# A helical minibinder for a Pedobacter TonB domain

A tryptophan on one of the target's strands was the landmark of this site, forming an aromatic patch with a tyrosine and a histidine. The target was a TonB C-terminal domain-containing protein from Pedobacter, and the binder was a 93-residue minibinder. All structures and binding effects described here were computed, and none was measured.

Target sequence: MFKTLLVIFFLLLNTQSYSQIRTQDVVVDWKKAKKNHVYNSNEVDERAHFPHGESAWRKYLLDKSRYPKMDKKFQVKGKVYLSMVVEKDGSITDLVIWRGLNSQCDEDALWLIKSSGKWIPAVLKKKMVRSKVHPAINYGSI

Starting binder: MLSVEEGLEEAQEAMGDLNPSEQELLLDAIFFFAQLSKRELRRFGEEVERVGLDDKERLREVARKYGMDRDLEEEFIENPEFFVEVYRIVYER

This is the structural model for those sequences.
Amino acid sequence: MFKTLLVIFFLLLNTQSYSQIRTQDVVVDWKKAKKNHVYNSNEVDERAHFPHGESAWRKYLLDKSRYPKMDKKFQVKGKVYLSMVVEKDGSITDLVIWRGLNSQCDEDALWLIKSSGKWIPAVLKKKMVRSKVHPAINYGSI
Amino acid sequence: MLSVEEGLEEAQEAMGDLNPSEQELLLDAIFFFAQLSKRELRRFGEEVERVGLDDKERLREVARKYGMDRDLEEEFIENPEFFVEVYRIVYER
Repeated sequence: MFKTLLVIFFLLLNTQSYSQIRTQDVVVDWKKAKKNHVYNSNEVDERAHFPHGESAWRKYLLDKSRYPKMDKKFQVKGKVYLSMVVEKDGSITDLVIWRGLNSQCDEDALWLIKSSGKWIPAVLKKKMVRSKVHPAINYGSI
Repeated sequence: MLSVEEGLEEAQEAMGDLNPSEQELLLDAIFFFAQLSKRELRRFGEEVERVGLDDKERLREVARKYGMDRDLEEEFIENPEFFVEVYRIVYER
């Protein structure tokens, strides 16, 4: 009776340890997959954004855009649509023109984003996450 | 919930041929709606329905609440029916 209970207890302990090792390996793999995942902005609790919000972003664009110094033939009205990833540390990666306007406006838009510094990353379930953001930069209005 | 790319594809299928001005409105509407959470998108639609499309002052207040910048606000206020059509495509998918 007593020795049988010890053997069962020992087997249960070994089963628990073995299961925990397997679970930890799976958890590590899933944590690495979640760490690398890029969320759409509509999937997060708080969207990635430029520091201090929309008014700061608008001021940055007005102050830094090279549009006023472009050749007149490139000073057209329209938008440059971009796609980028805001990383967990606020750095920007995978920046591309999604829909362009013209060569000088497109180059300015890329430069404005690259020069903007760190952004505030998205938050999901109280954790900073990588997210895909689609900026649009207006040219020739206001 | 549709991504920007999925929402644009669905809207282009649903709305048919658009002139260049309408194509810009579609991109702006998609860039806005497809990035809202499901809850935000639902509440936006409810608030717009409550205030109606003719009250531009109240519509602007709703637009600001949901994070439209000044340029997007003006497009929305001047084209509210078009934005509602795009909203329905994104929300119903």

At the start, binder helices 1 and 2 lay against target Y81, W98 and H134, binder loops approached target N42, and helix 5 reached target K79 and N138. Each step applied mutations to the reference, meaning the best binder so far, and was judged against it.

## The aromatic patch

Step 1 combined E5->D, D28->F, F31->I and R88->Y, and was predicted to be severely damaging. In the reference, binder E5 hydrogen-bonded to target H134, D28 formed a salt bridge with target K79 and a hydrogen bond with target Y81, and F31 rested against target Y81 and H134. Binder R88, in helix 6, had no lasting contact. The variant could not be placed reliably, so the lost charge and lost ring on helix 2 were only candidate causes.

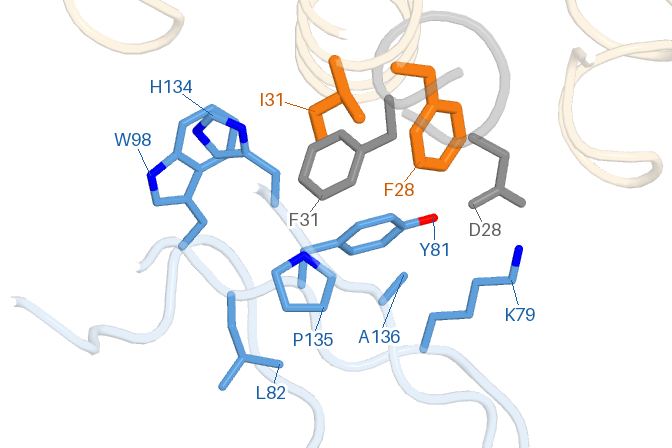
Binder F31->I and D28->F near target K79, Y81, W98 and H134, with old side chains gray, new ones orange and target residues blue. Throughout, dashed lines are the polar contacts of just the one model drawn; a bond that most other predictions lack is treated as absent in the text.

Step 2 introduced L8->Y, F31->L, L36->S and S37->H, leaving the design far less likely to bind, by the model. Binder L8 had leaned on target W98 and F31 on the neighbouring rings, while loop residues L36 and S37 only grazed target N42. No dependable binding geometry emerged. A poorer fit over the aromatic patch was plausible, but no single mutation could be blamed.

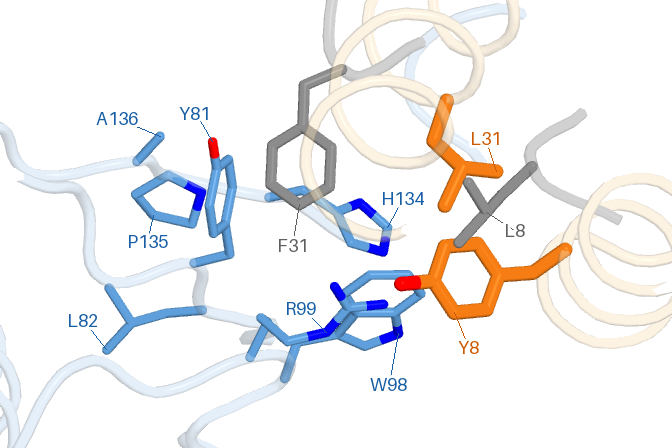
Binder F31->L and L8->Y near target Y81, W98 and H134, with the variant overlaid on the earlier pose.

## The polar rim

In step 3, S37->T had a positive predicted effect and was carried forward. In the binder loop after helix 2, serine had only brushed target N42, whereas threonine settled against target E46 and R47. Threonine keeps the hydroxyl and adds a methyl group, which probably offered more surface for packing. The binder also shifted: its V4 reached target W98, and its Q35 and L36 gained backbone hydrogen bonds with target S41 and N42, respectively. In exchange, Q35 stopped packing against target S41, and the hydrogen bonds from binder E5 to target H134 and binder A34 to target N42 were lost.

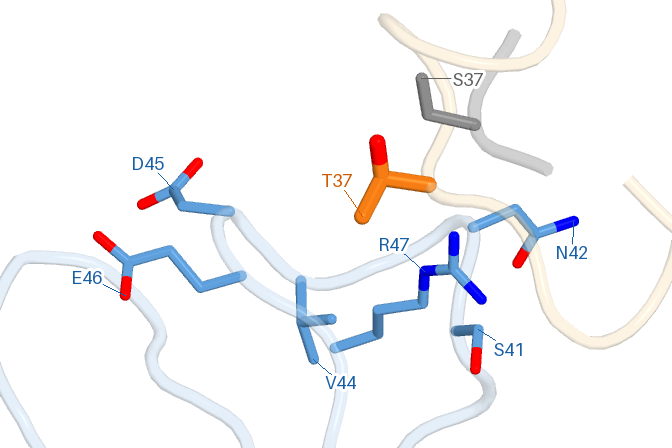
Binder S37->T beside target N42, E46 and R47.

Step 4, E5->Q in helix 1, was predicted to be damaging. In the new reference this glutamate hydrogen-bonded to target W98, but glutamine found no stable partner. The binder moved, bringing its Q23 onto target R99 and taking its V4 off target W98. A carboxylate generally accepts hydrogen bonds more strongly than an amide, which may explain the preference.

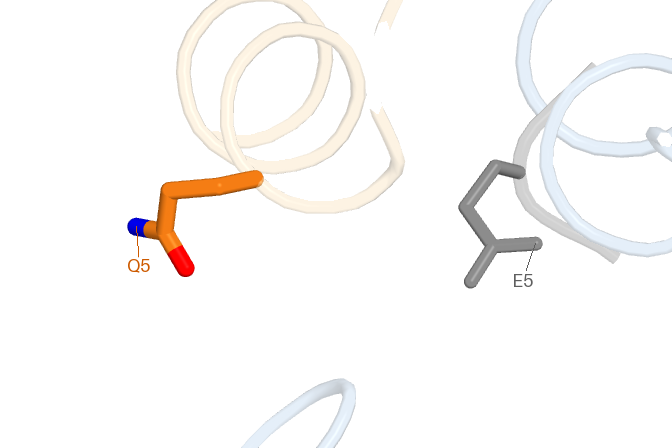
Binder E5->Q, with the old binder overlaid on the new pose and no target residue close enough to draw.

With E40->Q in step 5, the design became less likely to bind, by the model. Binder E40, in helix 3, had formed a salt bridge with target R47, which glutamine scarcely reached. As the two side chains are similar in size, the missing negative charge was the likely cause.

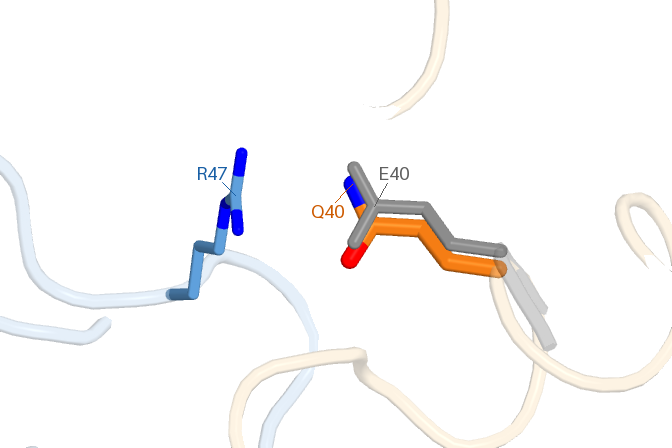
Binder E40->Q beside target R47.

Step 6 made the loop mutation D69->H, and the predicted effect was negative. Histidine kept the aspartate's hydrogen bond to target N138 and added packing against target R58 as the binder shifted. These contacts did not explain the decline, although a nearby arginine may favor an acid over a largely neutral ring.

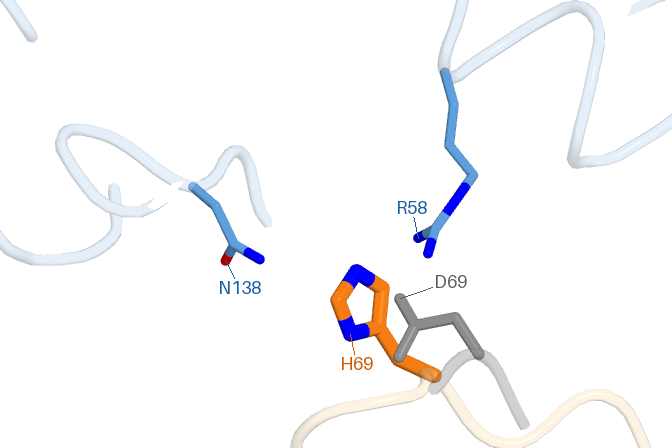
Binder D69->H near target R58 and N138, with the old binder overlaid on the new pose.

## The binder's N-terminus, helix 1 and outlying positions

Step 7 brought together L2->G, E40->R, L41->V and E75->N, with a strongly negative predicted effect. Binder L2 and L41 had made only glancing contact with target N42, but E40 and E75 had formed salt bridges with target R47 and K79, respectively. The model found no convincing placement for the variant. Removing both acids and setting one arginine opposite another was a plausible cause, though the mutations were not separated.

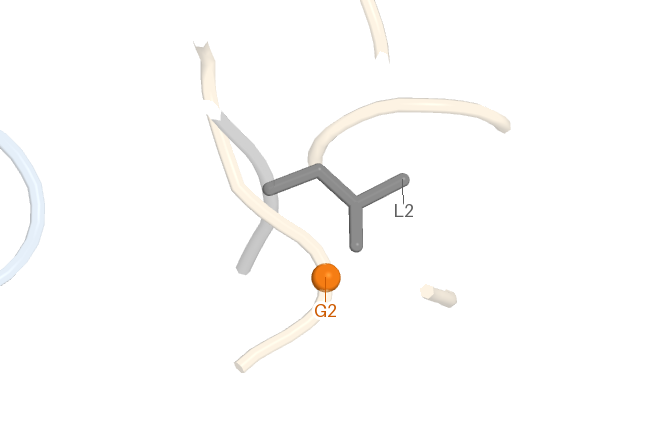
Binder L2->G, with no target residue close enough to draw.

The mutation in step 8, L2->Y, was predicted to be advantageous and joined the reference. Leucine in the binder's N-terminal loop had skimmed target N42, and tyrosine skimmed both target N40 and N42. Elsewhere, binder D71 gained packing against target N138. A more polar side chain might suit these asparagines, but such light contacts did not clearly account for the gain.

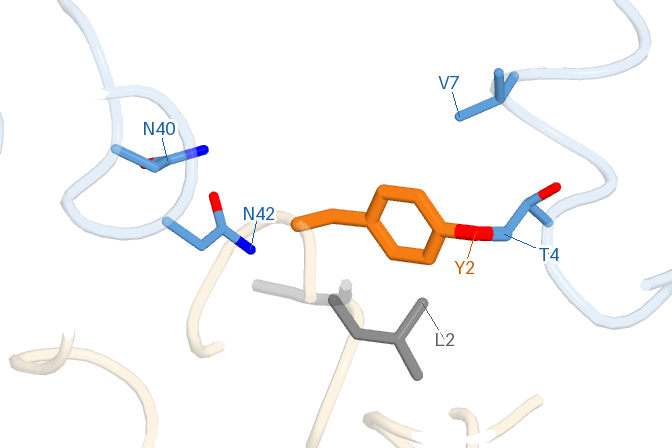
Binder L2->Y near target T4, V7, N40 and N42.

In step 9, L8->I made the design more likely to bind, by the model, and was kept. Both side chains sat on helix 1 against target W98, so the contacts alone gave no explanation. Isoleucine branches closer to the backbone and may have fitted the ring more closely.

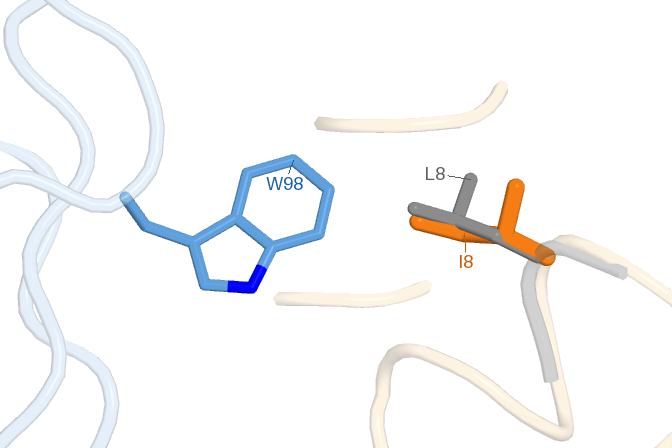
Binder L8->I beside target W98.

Step 10, L36->G, was predicted to be tolerated, with no clear gain, and the reference kept leucine. This binder loop position hydrogen-bonded to target N42 through the backbones of both residues. Glycine preserved that bond, suggesting that the side chain contributed little.

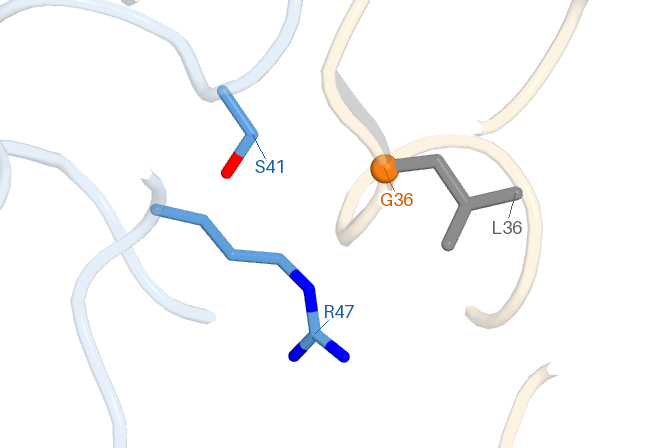
Binder L36->G near target S41 and R47.

For R70->E in step 11, the predicted effect was about neutral, and the mutation was not retained. Neither residue held a lasting target contact from this position in helix 5, which probably explained why even a charge reversal mattered so little.

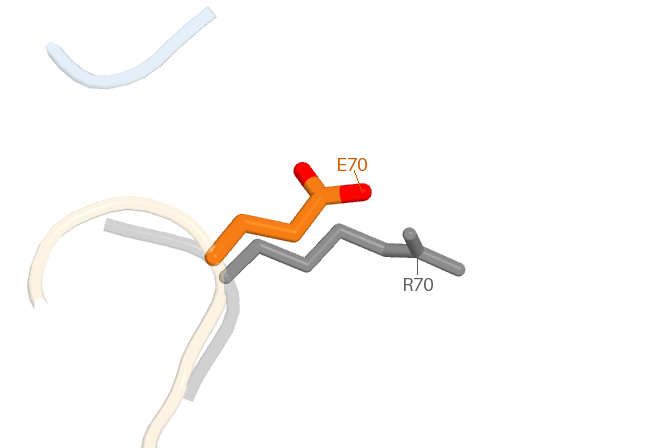
Binder R70->E, with no target residue near enough to show.

## Helix 2 and its neighbours on the target's strands

Step 12 combined S3->E, L27->R, L36->K and Y66->I, and the design was much less likely to bind, by the model. Binder S3 and Y66 had been marginal contacts, and L36 had bonded through its backbone. Binder L27, however, had nestled among target Y81, W98 and R99. The variant had no trustworthy pose. Arginine at position 27 was the leading suspect, since it would replace hydrophobic packing with a positive charge beside target R99, but it was not tried alone.

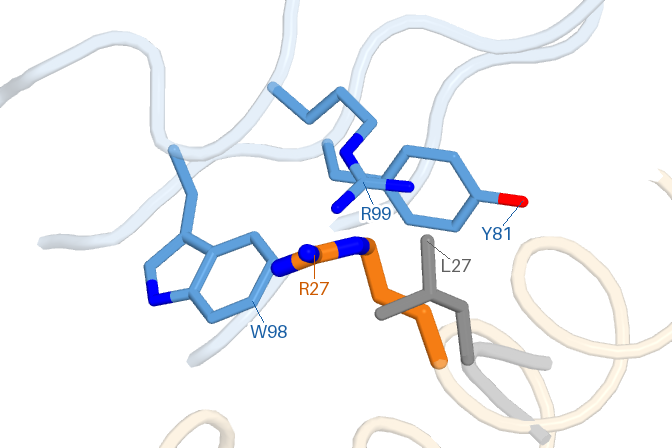
Binder L27->R near target Y81, W98 and R99, with the variant overlaid on the earlier pose.

In step 13, E24->D, L27->P, D28->G and E40->G were together predicted to be highly damaging. Binder E24 had only brushed target Y81, but L27 had covered part of the aromatic patch, and D28 and E40 had paired with target K79 and R47. The complex could not be modelled with confidence. Besides removing those side chains, proline and glycine may have destabilized the helices that carried them.

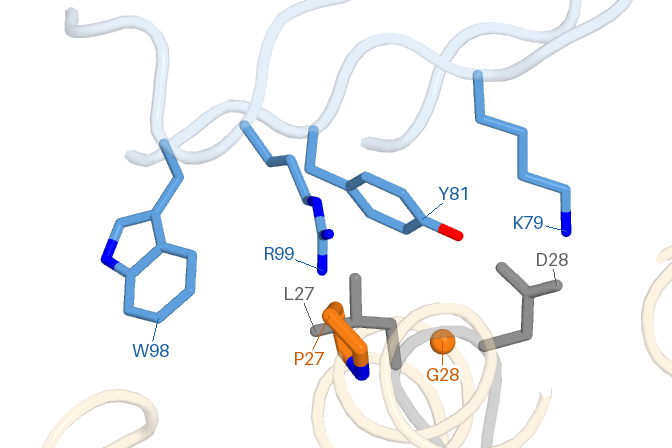
Binder L27->P and D28->G near target K79, Y81, W98 and R99.

Step 14 made D28->I alone, and its predicted effect was strongly negative. Aspartate had packed and formed a salt bridge with target K79 while hydrogen-bonding to target Y81. Isoleucine can make neither polar interaction and merely grazed the tyrosine. Binder E75 also lost its salt bridge to target K79, Q35 its backbone bond to target S41, and D71 its packing on target N138. New contacts from binder L36 and L41 to target N42 did not compensate. The aspartate thus appeared to anchor the interface, consistent with the multiple mutants that carried phenylalanine or glycine there.

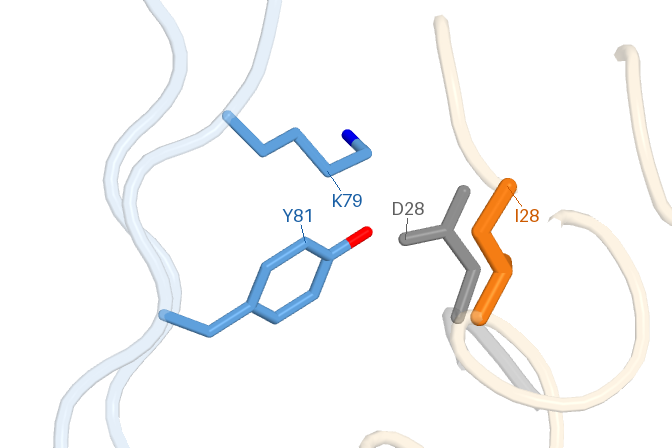
Binder D28->I beside target K79 and Y81.

After V4->I in step 15, the design was about as likely to bind as before, by the model, and the reference stayed unchanged. Both residues lay against target W98 and H134 from helix 1, and the extra carbon brought no new partner.

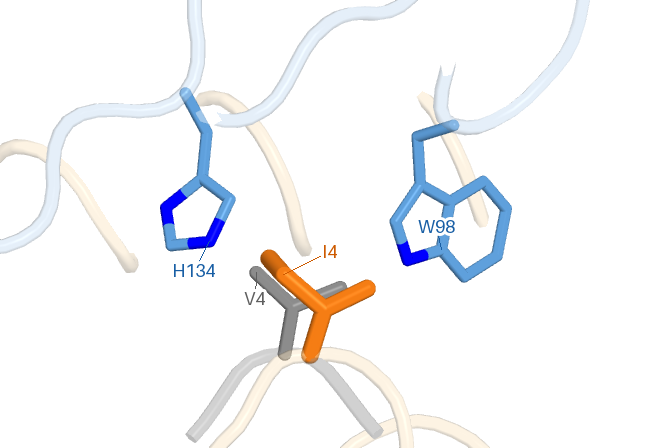
Binder V4->I beside target W98 and H134.

Step 16 combined V4->I, A34->S, Q35->N and D71->T; the set was predicted to be advantageous and became the reference. At the end of binder helix 2, A34 had hardly met target S41, whereas S34 hydrogen-bonded to and packed against target H134. Binder Q35 had made a backbone hydrogen bond with target S41, while N35 lay against target H134 and bonded to its backbone. Binder I4 kept its aromatic contacts, and T71, like the aspartate before it, packed against target N138 and hydrogen-bonded to target S141. Binder E5 also gained packing on target W98. The short polar side chains around the histidine offered a plausible explanation, but only V4->I had been tried alone, so the gain belonged to the set.

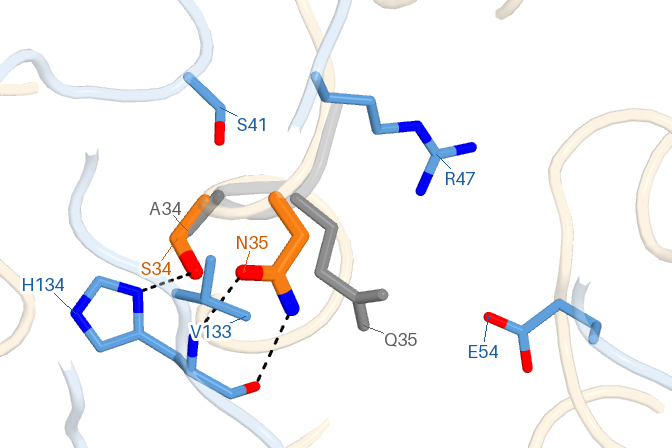
Binder Q35->N and A34->S near target S41, R47, V133 and H134.

## The whole interface

The best design came from step 16 and carried L2->Y, V4->I, L8->I, A34->S, Q35->N, S37->T and D71->T. By the model, it was far more likely to bind than the starting binder, and its interface was predicted with confidence.

Final binder: MYSIEEGIEEAQEAMGDLNPSEQELLLDAIFFFSNLTKRELRRFGEEVERVGLDDKERLREVARKYGMDRTLEEEFIENPEFFVEVYRIVYER

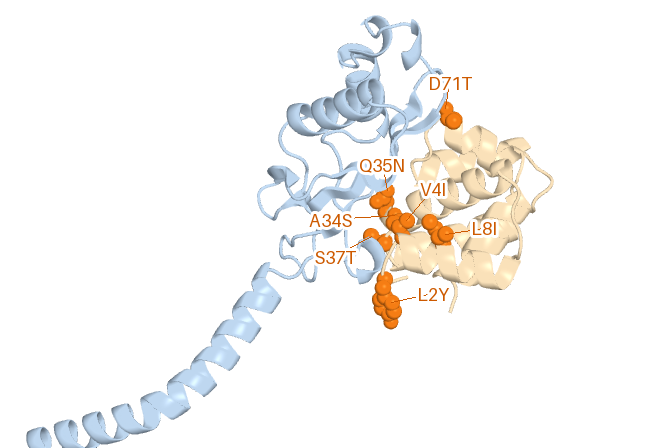
The final complex, with the target pale blue, the binder pale orange and side chains that differ from the start as orange spheres.

The predictions favored a hydrophobic face over target Y81, W98 and H134, made of valine or isoleucine at binder position 4, isoleucine at 8, leucine at 27 and phenylalanine at 31. Support for the last two came only from their contacts and from combined mutations.

Around that face, they favored acids with specific partners. The clearest was binder D28 against target K79 and Y81, followed by E40 at target R47, E5 at target W98 and D69 at target N138. Binder E24 and E75 formed further salt bridges with target R99 and K79 in the final model, though neither was changed alone. Threonine at binder position 37 and tyrosine at 2 were each favored individually, while serine at 34 and asparagine at 35, both against target H134, were favored as part of a set. Positions 36 and 70 each tolerated a very different side chain.

The predictions argued against a hydrophobic residue at binder position 28, glutamine at 5 or 40, and histidine at 69. With less certainty, they also disfavored positive charges facing the target's arginines, and proline or glycine within the contacting helices.